# A nanobody against RaiA, mutation by mutation

## The starting design

Our starting design was a 115-residue nanobody, modelled against a largely helical, acidic patch of the ribosome-associated translation inhibitor RaiA from Ignavibacteriota.

Here is the target: MIINVTARHFKAWPELHELVVDAANGFLKYNESITRTDIVLSEENDKFIEFTVHVNSHTFHGEATGADFDKALHGASDKIVAQLRKLKEKMTNHKGKDVPEFLG

And here is the starting nanobody: QVQLVESGGALVQPGGSLRLSCAASGFITGVKAMRWYRQAPGKEREWVAGMVVSTGKPSYEDSVKGRFTISRDDARNTVYLQMNSLKPEDTAVYYCNVFSRESYWGQGTQVTVSS

Co-folded model of the target and the binder:
């Protein structure tokens, strides 16, 4: 998986960078077909994190703000995980190999 | 509730060494990161050192690289900051931080580096 991190108008310290990369790698537990995750960080007012996760023909977005990046990370990650879980349920329930049964 | 308690802050001469300790008063599950911050007089609190638990990899702010070492003792539920070659600009209150589902902060311990 390709991971791209963009910190808007500030320099993300090393631990913050590693922490968000680690969160993105953690998404693979829910879908091994993730090809890219783009991460945007901002701190103009509140701390902000946005994930854009690319899975084959799907793109999932999850973003959050918080008083610190820990809260923003928790909120944004939960939104991505919820979407990935829903996709996994669909694929498991249909038991398709390359194309789901009722989709193919 | 879990509380963090820092200790080891002292007055030392330039070039000296200190070891800070941070003990948790309870059990914390799902720890993702452990950090040390500091706040100098008249400045904002700043990140100094951190460790992401999943990788175990430490990282440091540029001005402390090679002088400070973050470590942990899981058996004692304790985080350390070994500080060597201390400089007057290291004078600050040092805070421990642990991130799991939420962020836990200690009260801070004063480090003063002065002749």
């Amino acid at each position: 998986m390709i991971i791209n991190v963009t910190a808007r108008h500030f320099k993300a310290w090393p631990e913050l960078h590693e922490l968000v990369v680690d969160a993105a790698n953690g998404f693979l537990k829910y879908n091994e077909s993730i090809t890219r995750t783009d991460i945007v960080l901002s701190e103009e007012n509140d701390k902000f994190i946005e994930f854009t996760v690319h899975v084959n023909s799907h793109t999932f977005h999850g973003e959050a703000t918080g008083a610190d990046f820990d809260k923003a990370l928790h909120g944004a990650s939960d939104k991505i995980v919820a979407q990935l879980r829903k996709l996994k349920e669909k694929m498991t329930n249909h038991k398709g190999k390359d194309v789901p049964e009722f989709l193919g | 509730q879990v509380q963090l308690v820092e200790s080891g802050g002292a007055l030392v001469q330039p070039g000296g060494s200190l070891r800070l300790s941070c003990a948790a008063s309870g059990f914390i599950t799902g720890v993702k990161a452990m950090r040390w911050y500091r706040q100098a007089p008249g400045k904002e609190r700043e990140w100094v050192a951190g460790m992401v638990v999943s990788t175990g990899k430490p990282s440091y702010e540029d001005s402390v690289k090679g002088r400070f070492t973050i470590s942990r003792d899981d058996a004692r539920n304790t985080v350390y900051l070994q500080m060597n070659s201390l400089k007057p600009e290291d004078t600050a209150v040092y805070y421990c931080n642990v991130f799991s589902r939420e962020s836990y902060w200690g009260q801070g311990t004063q480090v003063t580096v002065s002749s």

Every structure you will hear about was computed, and every verdict on binding came from a prediction, with nothing measured. Numbering runs sequentially along each chain, without an antibody scheme.

So how did it sit? The nanobody's R35, in CDR1, formed salt bridges with the target's E15 and D70, and framework W47 lay against W13, P14 and E15. From CDR2, V52 covered E18, L19 and D22, S54 hydrogen-bonded to D22, and K57 leaned on E18. From CDR3, F99 rested against L19 and D70, and S103 hydrogen-bonded to D70.

All mutations were in the nanobody, and the contact partners I name belong to the target. Each design was compared with its parent, meaning the best design up to that point.

## V52H and N97R

With V52H and N97R adopted, the target was predicted to be held far more weakly. In the parent, V52 lay across E18, L19 and D22, while N97 in CDR3 just grazed D70. The mutant could not be placed reliably. Either larger side chain may have crowded the interface, but we couldn't tell which. We kept the starting design.

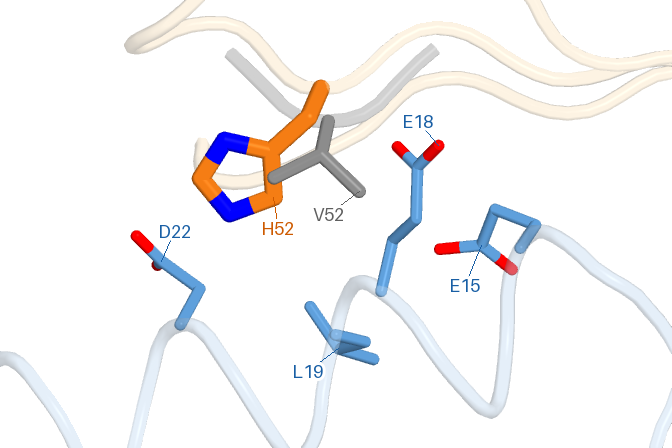
V52H, laid onto the parent's pose near target E15, E18, L19 and D22, with the old side chain gray, the new one orange and target residues blue. These views use one predicted model apiece and draw its polar contacts as dashes; some don't hold up in repeat predictions, and the text doesn't count them.

## F99R

A first look at F99R suggested it badly hurt predicted binding. You might have expected arginine to suit the acidic D70, but the phenylalanine also touched the hydrophobic L19, where a charge could be costly. With no trustworthy pose, that remained a guess, and F99 stayed.

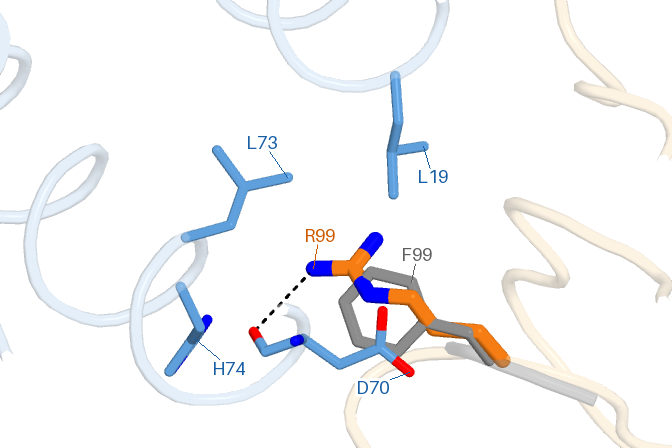
F99R with target L19, D70, L73 and H74.

## S54T and F99N

For S54T with F99N, the computed verdict was unfavorable. The serine had hydrogen-bonded to D22, and the phenylalanine had covered L19 and D70. Threonine retains a hydroxyl, whereas asparagine replaces a ring with a polar amide. The pose was uncertain and the effects inseparable, so neither mutation went forward.

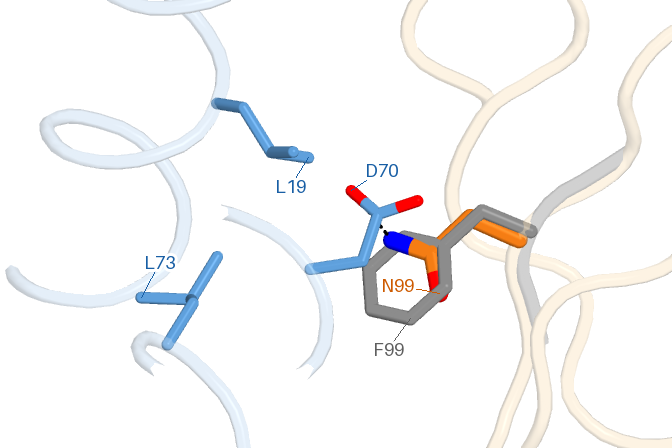
F99N with target L19, D70 and L73.

## F99T

Had we adopted F99T, the modelled hold on the target would have been weaker. Threonine is short and branched, and probably could not reproduce the ring's contact with L19 and D70. No dependable pose was available to confirm that. The parent stood.

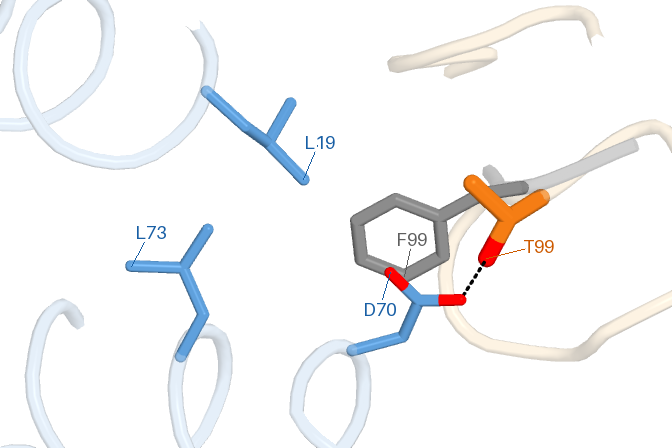
F99T with target L19, D70 and L73.

## R35P

R35P appeared to do serious harm to predicted binding. Remember that this arginine bridged the target's E15 and D70. Proline has neither the charge nor the reach, and it can distort a strand as well. The mutant had no settled placement, and we kept R35.

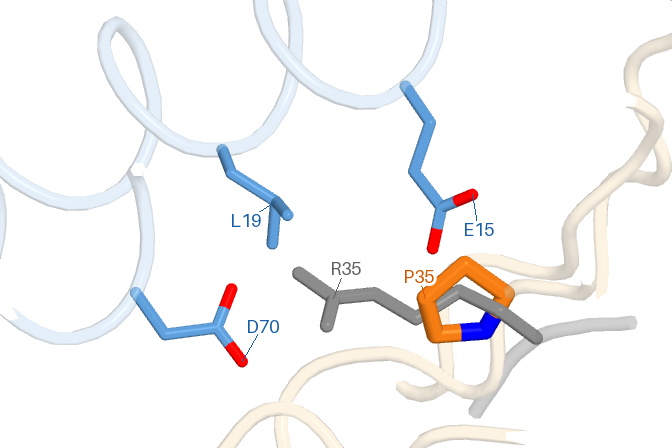
R35P with target E15, L19 and D70.

## S54H and R101K

Turning to S54H with R101K, the predicted verdict was favorable. H54 preserved the serine's hydrogen bond to D22 and also rested against that residue. In CDR3, R101 had made no steady contact, whereas K101 lay against H74. Either added contact could have helped, so the credit belonged to the pair. This design became the parent.

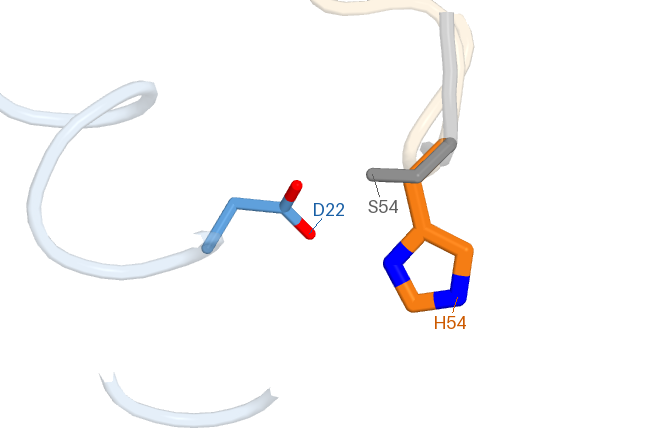
S54H with target D22.

## F99L

With F99L, the target was expected to be held more weakly. Leucine touched L19 and D70, just as phenylalanine had, so the contacts didn't explain the drop. Evidently a hydrophobic side chain reaching the same partners was no guarantee of an equivalent fit. We set it aside.

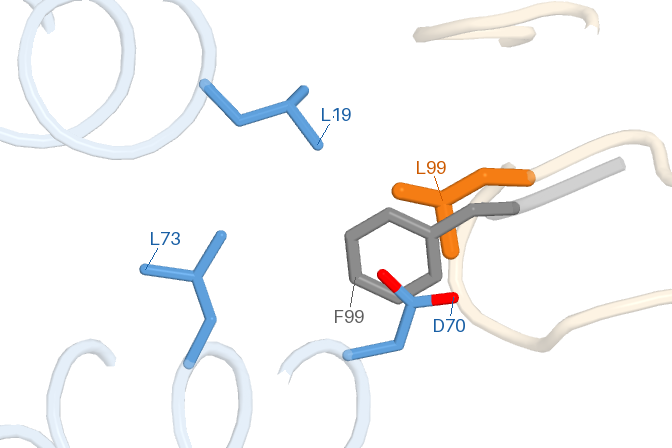
F99L with target L19, D70 and L73.

## F99Q

In the prediction, F99Q hurt binding severely. Glutamine stayed against D70 but let go of L19. W47 gained a hydrogen bond to E15, yet K101 lost H74 and S103 lost its hydrogen bond to D70. Notice how the change spread along CDR3, which may explain the size of the penalty. The parent was retained.

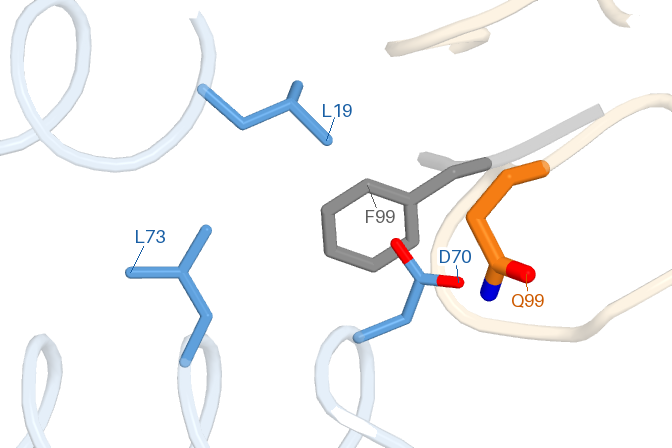
F99Q with target L19, D70 and L73.

## S59D and N97L

For S59D with N97L, the modelled verdict was strongly unfavorable. S59 in CDR2 had only brushed P14 and E15, and N97 had brushed D70. Aspartate near E15 could be repelled, and leucine offers D70 no polar partner. Without a credible pose or separate mutants, neither explanation could be singled out, and both mutations were dropped.

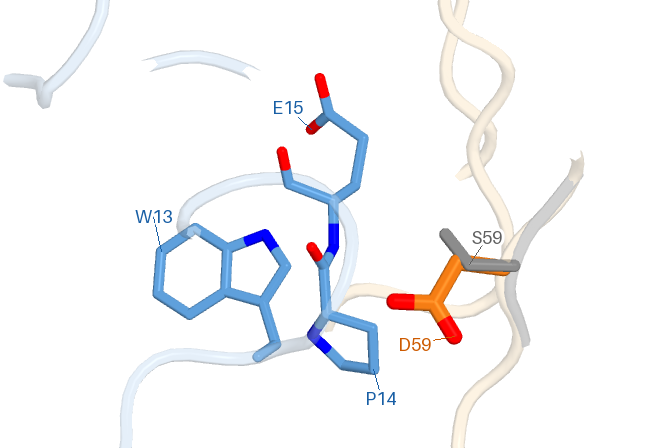
S59D, laid onto the parent's pose, with target W13, P14 and E15.

## R35K

Adopting R35K would have loosened the predicted grip greatly, and the mutant had no reliable pose. Lysine kept the positive charge, so why the loss? Arginine's broad guanidinium group can engage E15 and D70 together, which lysine's compact amine presumably could not. Taken with the proline, this suggested a need for arginine itself, and R35 stayed.

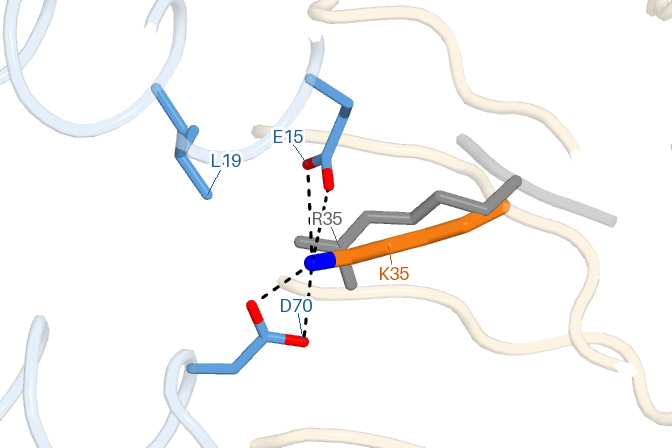
R35K with target E15, L19 and D70.

## F99T, revisited

F99T, now on the parent carrying H54 and K101, seemed very damaging to computed binding. Once more, trading the ring over L19 and D70 for threonine left the placement uncertain. The mutations acquired since had not rescued it, and it was discarded again.

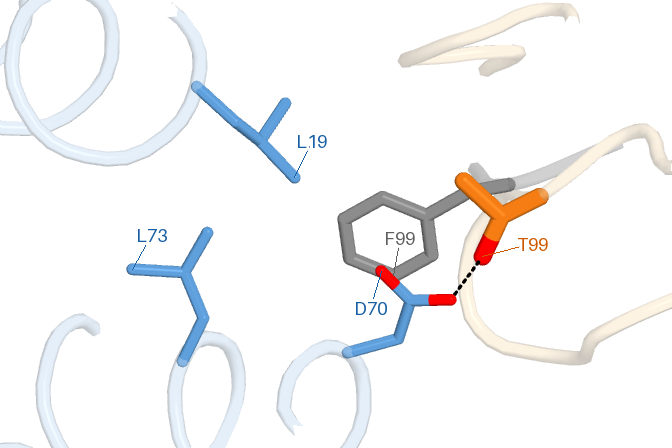
F99T with target L19, D70 and L73.

## S103E

Looking at S103E, the predicted verdict was heavily unfavorable. Serine had donated a hydrogen bond to D70. Glutamate would remove that donor and bring a negative charge near both D70 and D68. Repulsion was the natural inference, although the model gave no firm pose. We kept the serine.

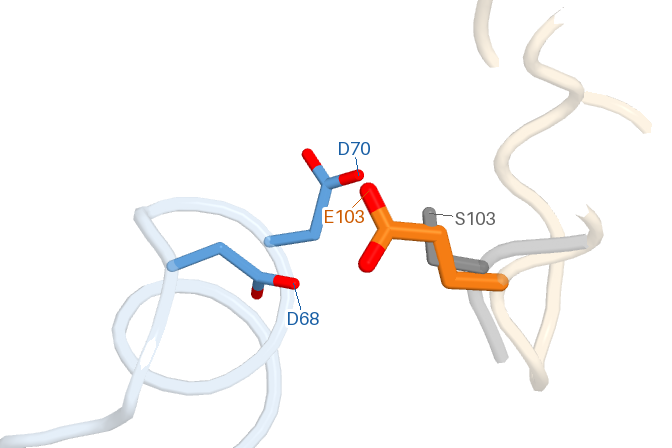
S103E, laid onto the parent's pose, with target D68 and D70.

## T55K

With T55K in CDR2, the target was predicted to be held less tightly. Threonine had hardly reached E18, while lysine lay against it and formed a salt bridge. But K57 lost the salt bridge it made to E18 in the parent. The new lysine apparently just took over its neighbor's partner, and it was not kept.

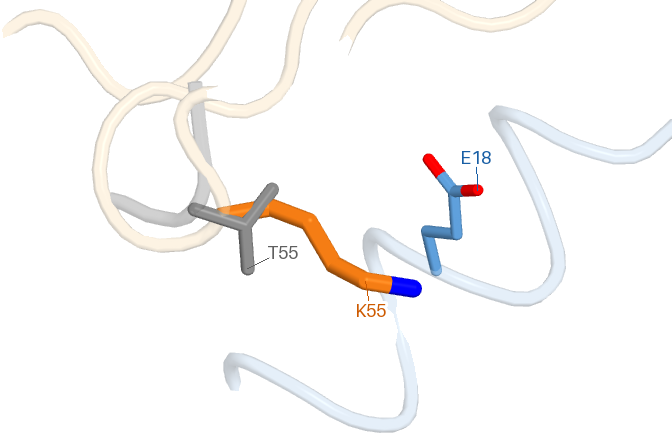
T55K with target E18.

## S103T

S103T appeared to help predicted binding. Threonine maintained the hydrogen bond to D70, and the loop's other contacts shifted: F99 gained H74, the S100 backbone hydrogen-bonded to H74, and K101 gave up its contact there. Perhaps the extra methyl group steadied CDR3 while preserving the hydroxyl. This became the parent, carrying H54, K101 and T103.

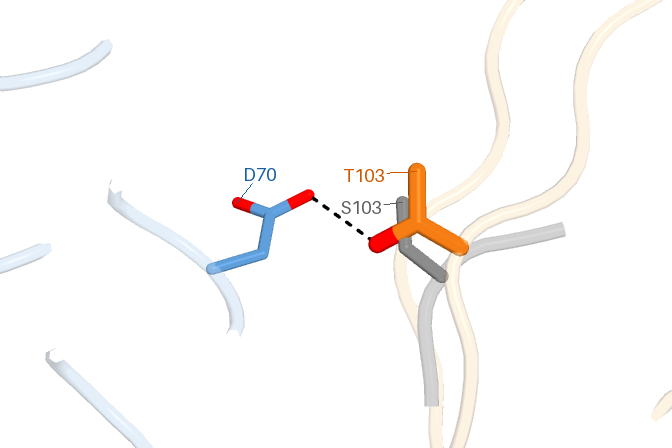
S103T with target D70.

## T55K, revisited

For T55K on this parent, the computed verdict was sharply unfavorable. Threonine had skimmed E18 and D22, and lysine only skimmed E18, with no salt bridge this time. V52 gained contact with E15, but S59 lost a hydrogen bond to the E15 backbone. In both settings, then, lysine seemed to disturb existing CDR2 contacts. T55 stayed.

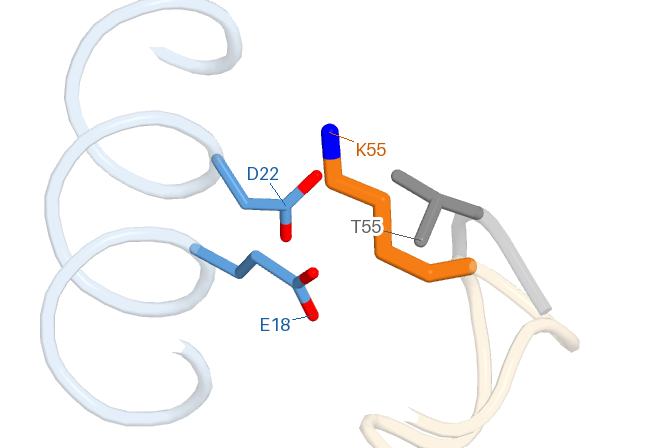
T55K with target E18 and D22.

## T103Y

Had T103Y been adopted, the modelled hold would have been far weaker. Tyrosine also has a hydroxyl, but at the end of a bulky ring, probably too far out to reproduce threonine's hydrogen bond to D70. No convincing pose emerged, and we kept the threonine.

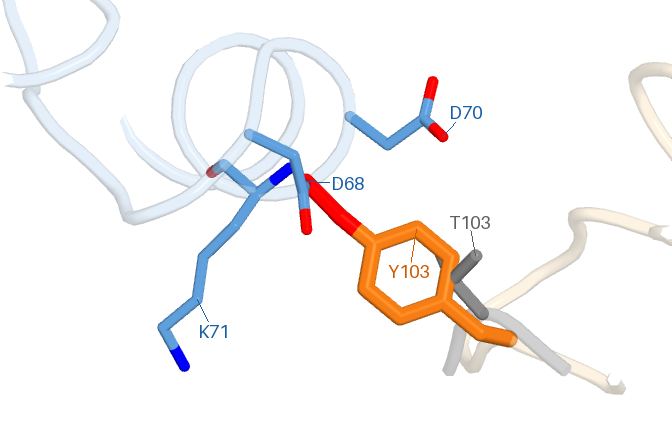
T103Y with target D68, D70 and K71.

## V52T and T55L

Together, V52T and T55L seemed to hurt predicted binding. T52 kept valine's contacts with E18, L19 and D22 and added a hydrogen bond to D22. L55, where threonine had made only glancing contact, lay against D22 and N25. The backbones of V53, H54 and L55 all hydrogen-bonded to D22, and W47 gained a hydrogen bond to E15.

However, W47 lost W13 and P14, and R35 no longer lay snugly against E15. My reading is that gains around D22 came at the expense of the other end of the interface. Neither mutation could be blamed alone, and neither was kept.

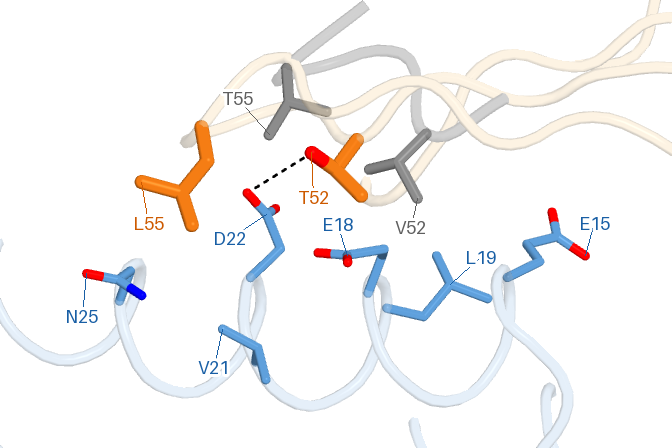
V52T and T55L with target E15, E18, L19, V21, D22 and N25.

## K32R

Looking at K32R in CDR1, the predicted verdict was roughly neutral. Lysine had lightly touched L19 and H74, and arginine hydrogen-bonded to H74. A new hydrogen bond need not bring a net gain, perhaps because ordering a long side chain has its own cost. The parent was unchanged.

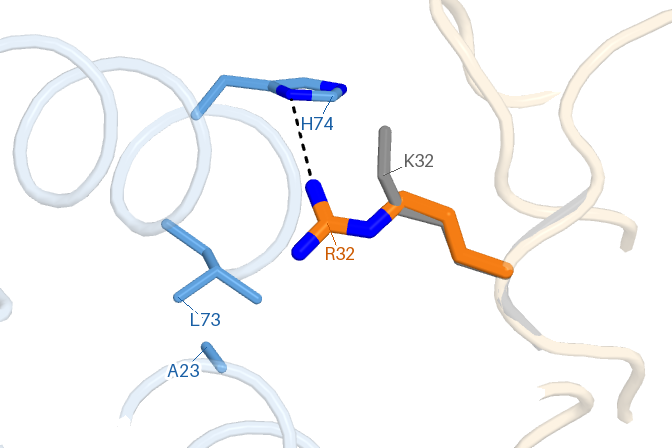
K32R with target A23, L73 and H74.

## F99G

With F99G, the target was predicted to be held more tightly. The ring had by now touched L19, D70, L73 and H74, whereas glycine scarcely reached D70, and S100 lost its backbone hydrogen bond to H74. In exchange, K101 returned to H74, and T103 hydrogen-bonded to D68 through both backbone and side chain.

Why would this succeed when the other replacements had not? Possibly those lost the ring's fit without giving the loop glycine's freedom to resettle. But only glycine was tried alongside T103, so the background may also have mattered. We carried it forward.

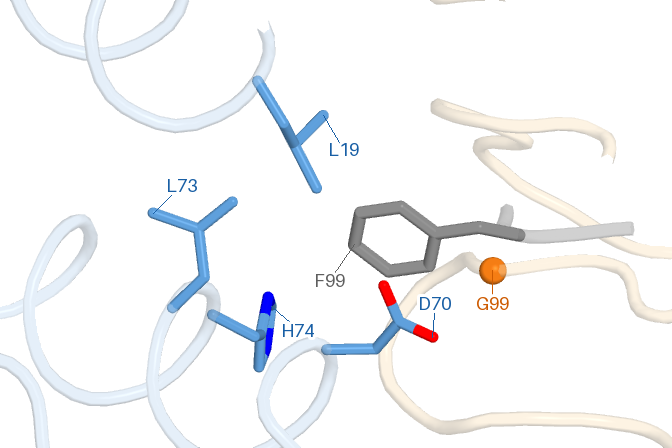
F99G with target L19, D70, L73 and H74.

## What the predictions favored

That design was the best overall. It carried S54H, F99G, R101K and S103T, had a confidently modelled interface, and was predicted to bind far better than the start.

Here is its sequence: QVQLVESGGALVQPGGSLRLSCAASGFITGVKAMRWYRQAPGKEREWVAGMVVHTGKPSYEDSVKGRFTISRDDARNTVYLQMNSLKPEDTAVYYCNVGSKETYWGQGTQVTVSS

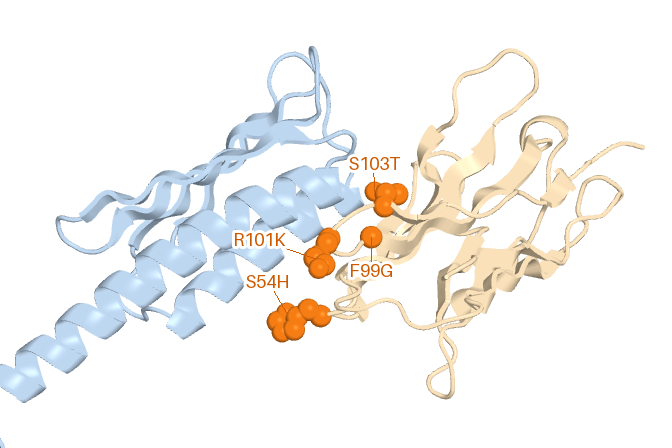
The whole final complex, with the target pale blue, the nanobody pale orange and side chains differing from the start as orange spheres.

So what does this target want? The predictions favored arginine at nanobody position 35, spanning the target's E15 and D70, and a small hydroxyl side chain at 103, preferably threonine, serving D70 and, in the final design, D68. Around these, the best design kept aromatic W47 over W13, P14 and E15, and compact V52 over E18, L19 and D22. K57 paired with E18, and S59 hydrogen-bonded to the E15 backbone. H54 against D22 and K101 against H74 were favored as a pair. At 99, glycine did best in the T103 background, while phenylalanine beat the other replacements tried.

The predictions argued against lysine or proline at 35, acidic or bulky residues at 103, and lysine at 55. Acidic as this surface was, extra positive charge offered no dependable gain, and new contacts were a poor bargain when they displaced those of R35, W47 or K57.